Target, large ribosomal subunit protein uL18 from the Parcubacteria group: MKKQLQRQRRKQRTRAKIYGTTERPRLSVFRSLNHIYAQIINDEKSITLVSASDLELKKEKKAAKKELAREVGKLLASKAKDKKINQVVFDKSSFRYHGRVKELAEGAREGGLKF

Starting nanobody: QVQLQESGGGLVQAGGSLRLSCAASGSSFRILEMGWYRQAPGKEREFVAGISSRGRTDYADSVKGRFTISRDNDTVYLQMNSLKPEDTAVYYCAAVVRLLDLGGLIQEYWGQGTQVTVSS

Backbone model:
């Protein structure tokens, strides 16, 4: 027991991660089983600049999860535009780029985010 | 930052009932959704039931009509009725949260699991 150690520091340093700057913040997508969430994060300041989720959308029932994901992407882009965020770095590390994650990203591009 | 504590597992006869609980604790967080997963030996972890912050529920087909998920504040419950031997597994609680003191970062947390054993 000992020393905290270098082991803890090594774990932190070995984490590979996409990094979002003030000029190009990070677009992070989180997909749970039932919902999809997106955030634009400034890693330099450790803050979330904008966020969107299908929980915010009016439910037209019957909308497929992929269609909702695309609308979440458009909503995210709209909020980003209001904050004058035009460019992001897409975080590919957590989820495969297909299905709902891909639809969200495509919606964000349709709404004007560049990545 | 957020810890999940499960309880309520144990040994029960087929046809019996158990109620699992999972309490989320920590500082400055808001639950977006919580749910239960299970893993039998040698099998992949599978979804059992979930509940969102707005109260929407969802269930795996294998448990519909027998299991009920509910939530009270930061605690989720799973009422398991009419238990069958195939329900035997380690049951894990999971939560998706927004961390308010980290700029609203969304994170997923898991409990350590609680064993449920259904004997025939």
């Amino acid at each position: 027991m000992k020393k905290q150690l270098q082991r803890q520091r090594r774990k932190q340093r070995t984490r590979a991660k996409i990094y979002g700057t003030t000029e190009r913040p990070r677009l992070s997508v989180f997909r749970s089983l039932n919902h999809i969430y997106a955030q634009i994060i400034n890693d330099e300041k450790s803050i979330t600049l904008v966020s969107a989720s299908d929980l915010e959308l009016k439910k037209e029932k019957k909308a497929a999860k992929k269609e909702l994901a695309r609308e979440v992407g458009k909503l995210l882009a709209s909020k980003a535009k209001d904050k004058k965020i035009n460019q992001v770095v897409f975080d590919k590390s957590s989820f495969r780029y297909h299905g709902r994650v891909k639809e969200l990203a495509e919606g964000a591009r349709e709404g004007g985010l560049k990545f | 930052q957020v810890q999940l504590q499960e309880s309520g597992g144990g040994l029960v006869q087929a046809g019996g009932s158990l109620r699992l609980s999972c309490a989320a604790s920590g500082s400055s967080f808001r639950i977006l959704e919580m749910g239960w997963y299970r893993q039998a030996p040698g099998k992949e972890r599978e979804f059992v039931a979930g509940i969102s912050s707005r109260g929407r529920t969802d269930y795996a087909d294998s448990v519909k009509g027998r299991f009920t998920i509910s939530r009270d504040n930061d605690t989720v419950y799973l009422q398991m009725n009419s238990l069958k031997p195939e329900d035997t597994a380690v049951y894990y609680c999971a939560a998706v949260v927004r961390l308010l003191d980290l700029g609203g970062l969304i994170q997923e947390y898991w409990g350590q699991g609680t064993q449920v054993t259904v004997s025939s």

The site is a patch of target strands carrying Phe30, Ser32, His35, Tyr37, Gln39, Ile41 and Thr48, bordered by loop residues Leu33 and Asn34 and helical Leu55. Numbering runs sequentially along each chain, without an antibody scheme.

In the starting binder, CDR1 places Leu32 against target Tyr37, while Glu33 hydrogen-bonds to target Ser32 and Tyr37. Framework Phe47 rests on target Leu33. In CDR3, Val96 and Ile106 cover target Phe30 and Tyr37, and the backbone of Gly103 pairs with that of target Thr48.

All structures and binding outcomes here are computational estimates, and none has been measured. Each candidate is made from the best design so far, the incumbent, and ranked against it.

## Candidate 1

Binder Gly104 to Asp with Ile106 to Phe ranks worse than the starting design. Both original residues hydrogen-bond through their backbones to target Gln39, and the isoleucine also lies against target Phe30 and Tyr37. The candidate has no reliable pose. Added charge or bulk may disturb this part of CDR3.

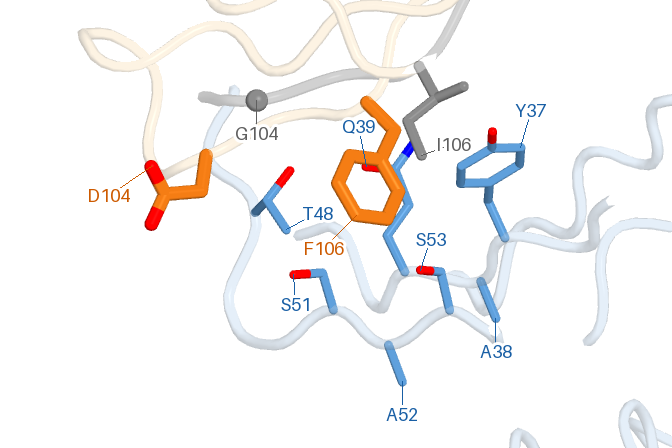
Binder Gly104 to Asp and Ile106 to Phe, with old side chains in gray, new ones in orange, and target residues including Tyr37, Gln39 and Thr48 in blue. Each close-up shows one of several predicted models, with close polar atoms joined by dashes; some don't hold up in repeat predictions, and the text doesn't count them.

## Candidate 2

Changing binder Ser28 to Thr and Leu32 to Asn lowers the ranking and leaves the pose uncertain. Ser28 has no consistent target contact, whereas Leu32 leans on target Tyr37. The likelier cause is therefore the polar amide placed against that aromatic ring.

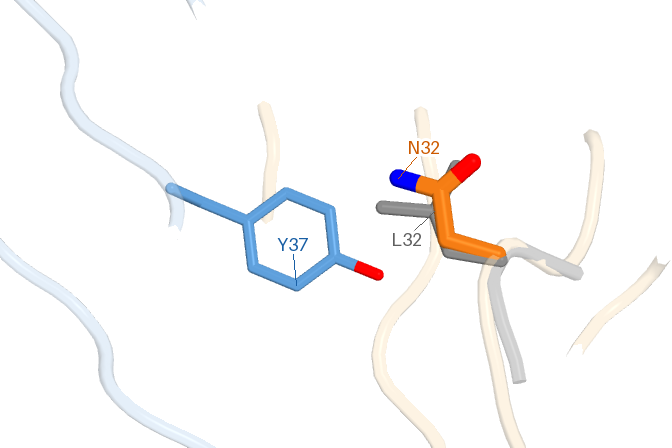
Binder Leu32 to Asn beside target Tyr37.

## Candidate 3

With Glu33 to Ser and Gly103 to Ser, the binder ranks worse and cannot be placed with confidence. Glu33 reaches target Ser32, His35 and Tyr37, a space that serine may fill poorly. Alternatively, a side chain at binder position 103 may restrict the backbone where it meets target Thr48.

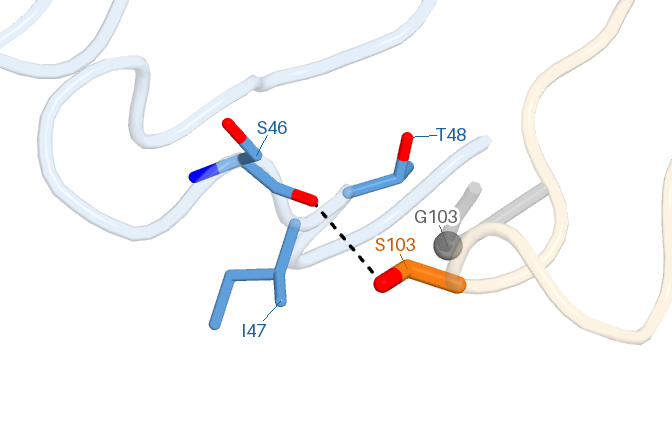
Binder Gly103 to Ser near target Ser46, Ile47 and Thr48.

## Candidate 4

Binder Glu33 to Asp, paired with Gly103 to Ser, ranks lower. Aspartate keeps the charge but is one methylene shorter, so it may miss the hydrogen bonds to target Ser32 and Tyr37. No dependable pose is available to confirm this, and losing the glycine could equally be responsible.

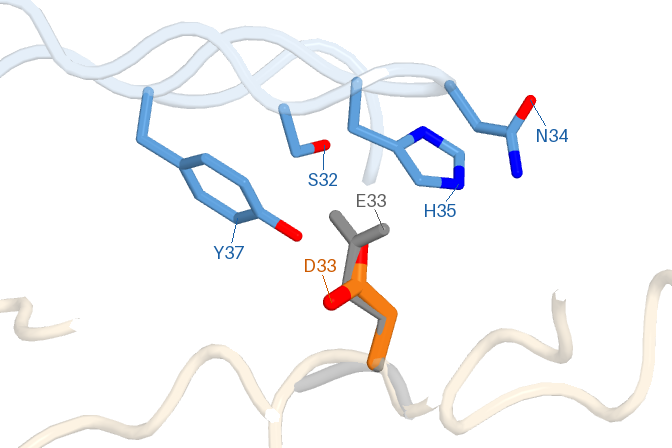
Binder Glu33 to Asp, overlaid on the incumbent's pose, with target Ser32, His35 and Tyr37.

## Candidate 5

The binder carrying Ser52 to Lys and Gly103 to Ser ranks worse, so the starting design remains the incumbent. Ser52 in CDR2 has no lasting contact to lose, and the new pose is unresolved. Suspicion falls on the recurring Ser103, although a long, charged lysine may carry its own cost.

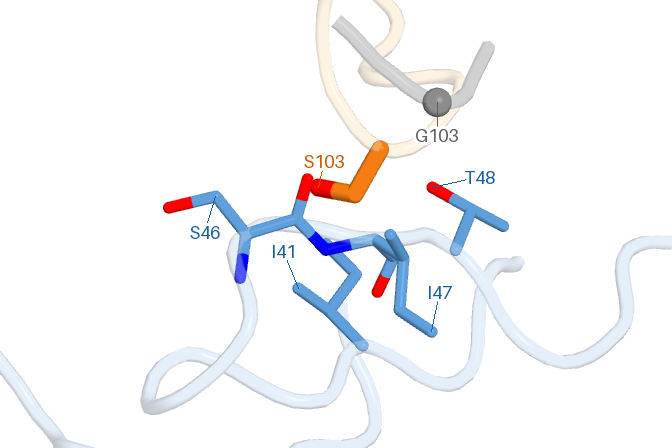
Binder Gly103 to Ser, overlaid on the incumbent's pose, with target Ile41, Ser46, Ile47 and Thr48.

## Candidate 6

Binder Arg56 to Ser with Leu102 to Gly ranks far better and becomes the incumbent. In the starting pose, Arg56 of CDR2 lies near target Lys59, another positive charge. Serine makes no consistent contact and may relieve that repulsion.

Binder position 102 only grazes target Ser46 before and after, but glycine could let CDR3 settle differently. The gain comes despite the loss of two hydrogen bonds, from binder Gly104 to target Gln39 and from binder Gly103 to target Thr48, although the latter pair keeps its backbone-to-backbone bond. Neither substitution can be credited alone.

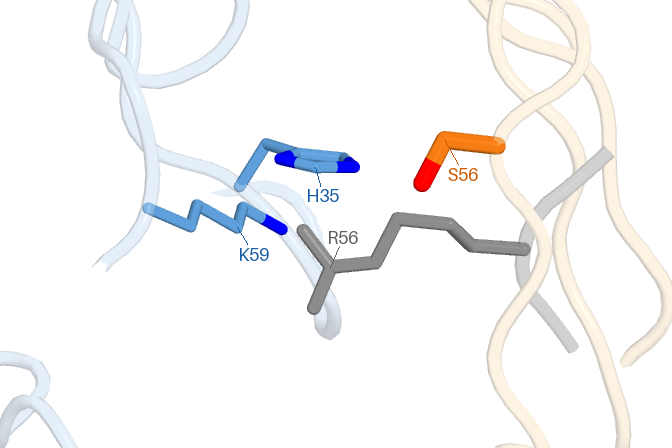
Binder Arg56 to Ser with target His35 and Lys59.

## Candidate 7

Changing binder Leu32 to Phe and Ile106 to Leu gives a far lower rank. Leu32 sits against target Tyr37, and Ile106 against target Phe30 and Gln39. Both replacements are hydrophobic, yet no reliable pose emerges, suggesting that shape matters at one or both positions.

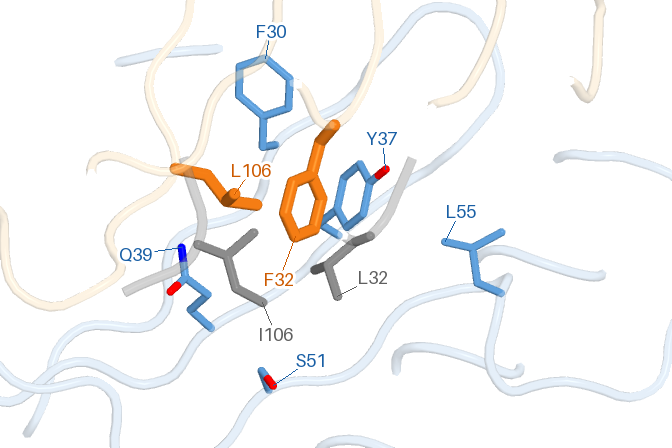
Binder Leu32 to Phe and Ile106 to Leu among target Phe30, Tyr37, Gln39 and Leu55.

## Candidate 8

Binder Ser52 to Pro with Gly103 to Arg ranks far worse. Ser52 only brushes target Leu55, while Gly103 supplies the backbone bond to target Thr48. Proline constrains a loop and arginine lacks glycine's flexibility, so either loop may be distorted, but the pose is too uncertain to tell.

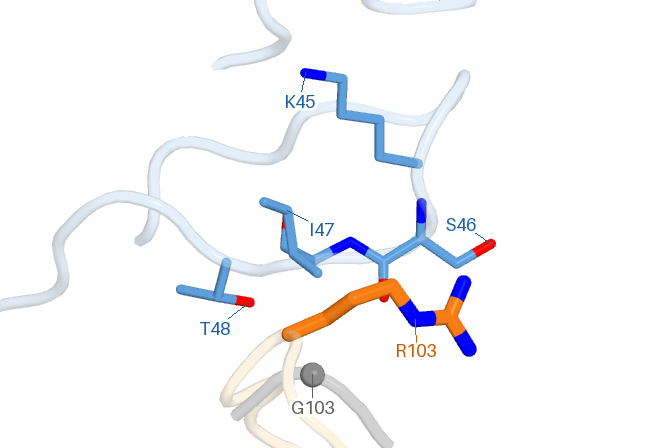
Binder Gly103 to Arg, overlaid on the incumbent's pose, beside target Lys45 through Thr48.

## Candidate 9

With Ser28 to Thr and Ser53 to Gly, the binder ranks higher, and both substitutions are carried forward. Neither position, in CDR1 and CDR2 respectively, holds a contact with the target before or after, so the contacts do not explain the gain. That Thr28 is tolerated here supports Asn32 as the liability in candidate 2.

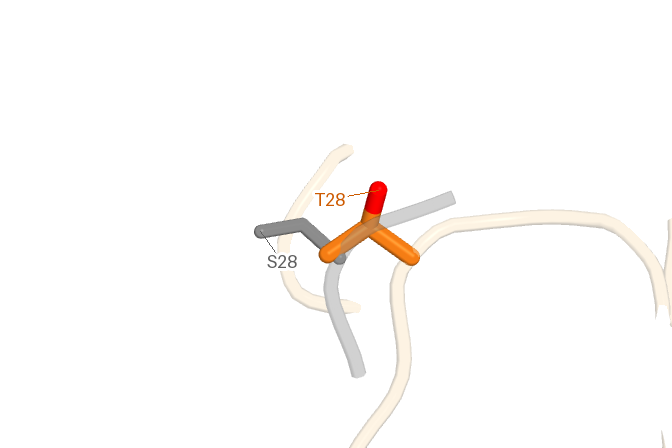
Binder Ser28 to Thr, with no target residue near enough to draw.

## Candidate 10

Binder Glu33 to Val together with Asp58 to Glu ranks far lower and gives no trustworthy pose. Valine cannot make the glutamate's hydrogen bonds to target Ser32 and Tyr37. In CDR2, Asp58 hydrogen-bonds to target Asn34, and a longer acid may overshoot that partner. This pair alone cannot show which change matters.

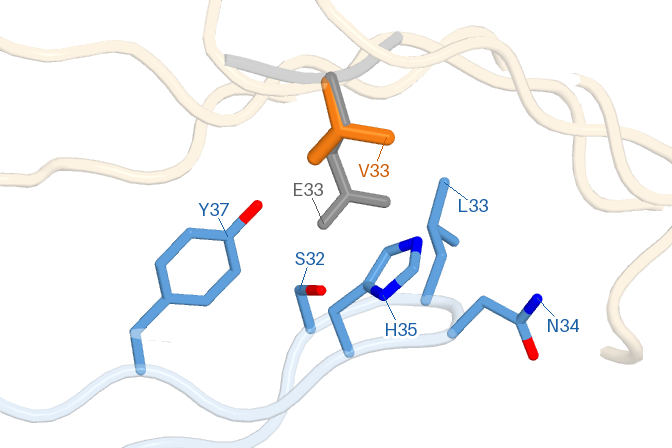
Binder Glu33 to Val, overlaid on the incumbent's pose, with target Ser32, Leu33, His35 and Tyr37.

## Candidate 11

The CDR3 substitutions Asp101 to Ser and Gly103 to Ser rank far worse. Binder position 101 has no regular target partner in either form, and Ser103 keeps the backbone bond to target Thr48. The contacts leave the drop unexplained, though a change in the loop's preferred shape is possible.

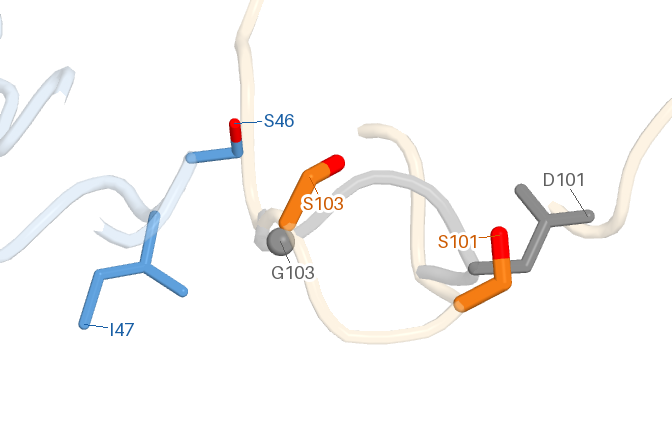
Binder Asp101 to Ser and Gly103 to Ser with target Ser46 and Ile47.

## Candidate 12

Binder Val96 to Tyr with Gly103 to Ile ranks far below the incumbent. Val96 fits against target Phe30 and Tyr37, where tyrosine may be too large. A branched isoleucine could also strain the backbone that pairs with target Thr48. Both are inferences, since the candidate has no well-defined pose.

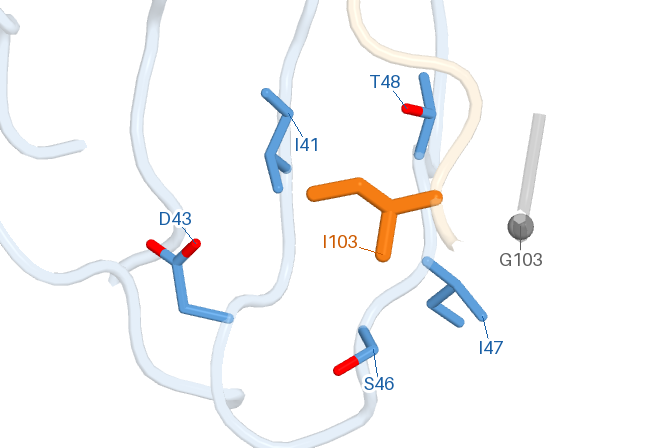
Binder Gly103 to Ile near target Ile41, Ser46, Ile47 and Thr48.

## Candidate 13

Changing the CDR1 neighbours Leu32 to Tyr and Glu33 to Asp makes the binder rank far worse. Both original residues touch target Tyr37, and the altered binder cannot be reliably positioned. A bulky ring may crowd that tyrosine, while a shorter acid may bring charge into the interface without reaching its hydrogen-bond partners.

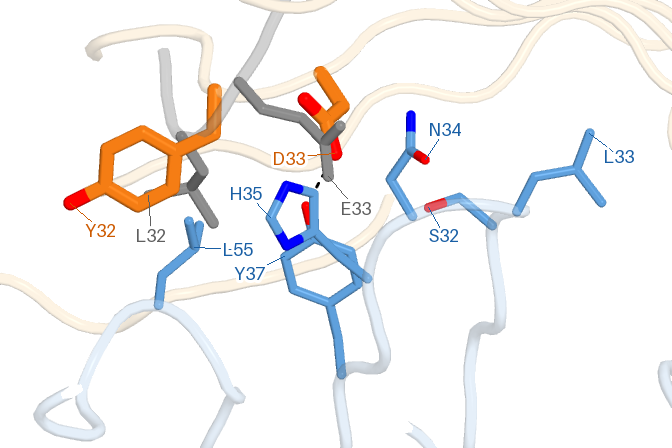
Binder Leu32 to Tyr and Glu33 to Asp with target Ser32, His35, Tyr37 and Leu55.

## Candidate 14

Binder Asp101 to Arg with Gly103 to Ser ranks far lower. Position 101 still holds no target contact, but the pose moves. Ser103 keeps the backbone bond to target Thr48, adds hydrogen bonds to target Ser46 and Thr48, and rests against target Ser46 and Ile47.

Elsewhere, binder Glu108 gains contact with target Phe30, while binder Leu105 leaves target Ile41. The new contacts may be poor compensation for that lost hydrophobic packing.

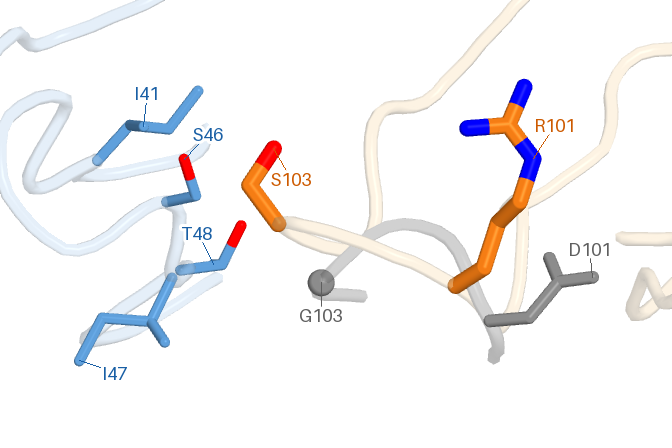
Binder Asp101 to Arg and Gly103 to Ser with target Ile41, Ser46, Ile47 and Thr48.

## Candidate 15

Binder Glu33 to Val with Ser56 to Arg ranks better and becomes the incumbent. Valine gives up the hydrogen bonds to target Ser32 and Tyr37 and nestles among target Leu33, His35 and Leu55. Binder Glu108 takes over as the partner of target Ser32. The restored Arg56 now skims target Leu55 and Leu57, without its earlier approach to Lys59.

A plausible reading is that a small hydrophobic residue suits this patch while another residue satisfies the target's serine, though the two substitutions are not separated. Val33 also appears in candidate 10, so that result may reflect Glu58 or the absence of Arg56.

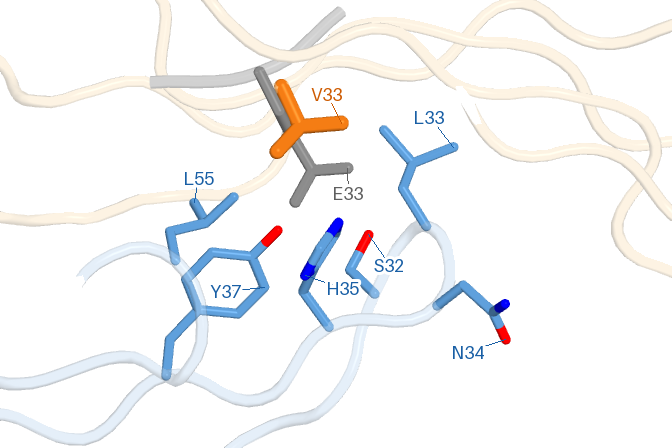
Binder Glu33 to Val among target Ser32, Leu33, His35, Tyr37 and Leu55.

## Candidate 16

With Gly35 to Glu and Glu108 to Gln, the binder ranks far worse. Gly35 lightly touches target Leu33, and its replacement only brushes target Ser32 and His35. Gln108 lies against target Phe30 instead of bonding to target Ser32.

The losses spread: binder Val33 parts from target Leu33 and His35, and binder Tyr37 loses its hydrogen bond to the backbone of target Leu33. The added side chain at position 35, the lost bond at 108, or both may unseat this target loop.

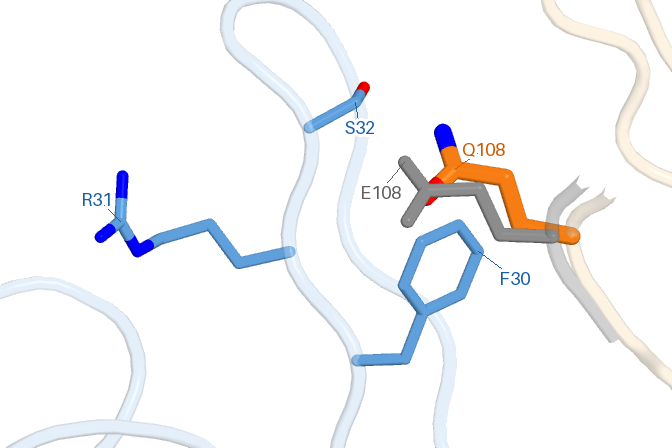
Binder Glu108 to Gln beside target Phe30, Arg31 and Ser32.

## Candidate 17

Binder Gly104 to Ser with Leu105 to Gly ranks far lower. Gly104 makes only glancing contact with target Gln39 and Thr48, while Leu105 covers target Ile41. The new pose is uncertain, but removing the leucine side chain presumably sacrifices that packing, and serine may further alter the turn.

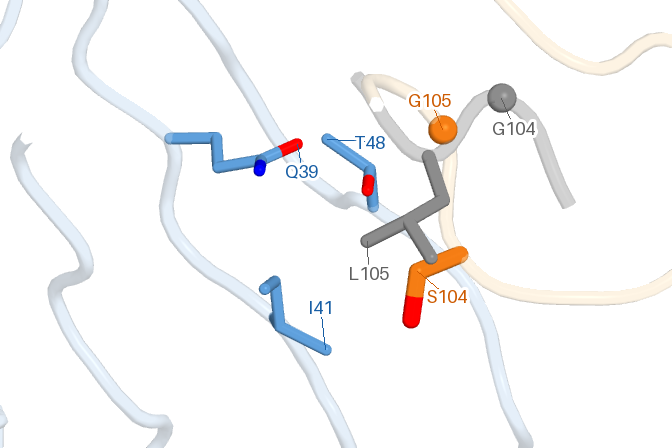
Binder Gly104 to Ser and Leu105 to Gly, overlaid on the incumbent's pose, with target Gln39, Ile41 and Thr48.

## The resulting design

Candidate 15 is the best overall and ranks far higher than the start. It carries Ser28 to Thr, Glu33 to Val, Ser53 to Gly and Leu102 to Gly, with position 56 back at arginine.

Final nanobody: QVQLQESGGGLVQAGGSLRLSCAASGSTFRILVMGWYRQAPGKEREFVAGISGRGRTDYADSVKGRFTISRDNDTVYLQMNSLKPEDTAVYYCAAVVRLLDGGGLIQEYWGQGTQVTVSS

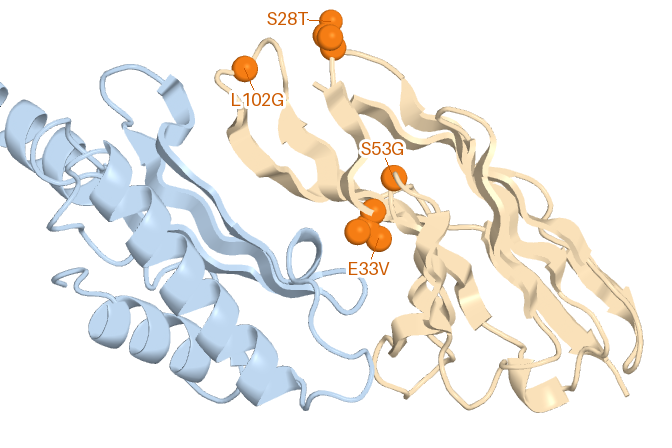
The final complex, with the target in pale blue, the binder in pale orange and side chains that differ from the start as orange spheres.

The predictions favor a binder that covers this site with closely fitting aliphatic side chains. Binder Leu32, Val96 and Ile106 meet the aromatic patch formed by target Phe30 and Tyr37, and binder Leu105 covers target Ile41. Binder Val33, Tyr37, Phe47 and Ala94 surround target Leu33 with a mix of small and aromatic groups.

Predicted hydrogen bonds frame this packing. The binder's acidic Asp58 and Glu108 pair with target Asn34 and Ser32, its Arg98 with target Ser51, and its Tyr37 with the backbone of target Leu33. The binder's backbone reaches target Thr48 from Gly103 and target Gln39 from Ile106.

Because every substitution comes with a partner, the cautions are inferences. The predictions favor keeping glycine at binder positions 35, 104 and especially 103, where every candidate with a replacement ranks lower. They disfavor aromatic rings at 32, 96 and 106, short polar residues at 32 and 33, and removal of the side chain at 105. Even conservative changes at 58, 106 and 108 accompany large drops, suggesting that this target wants side chains matched in length, branching and charge.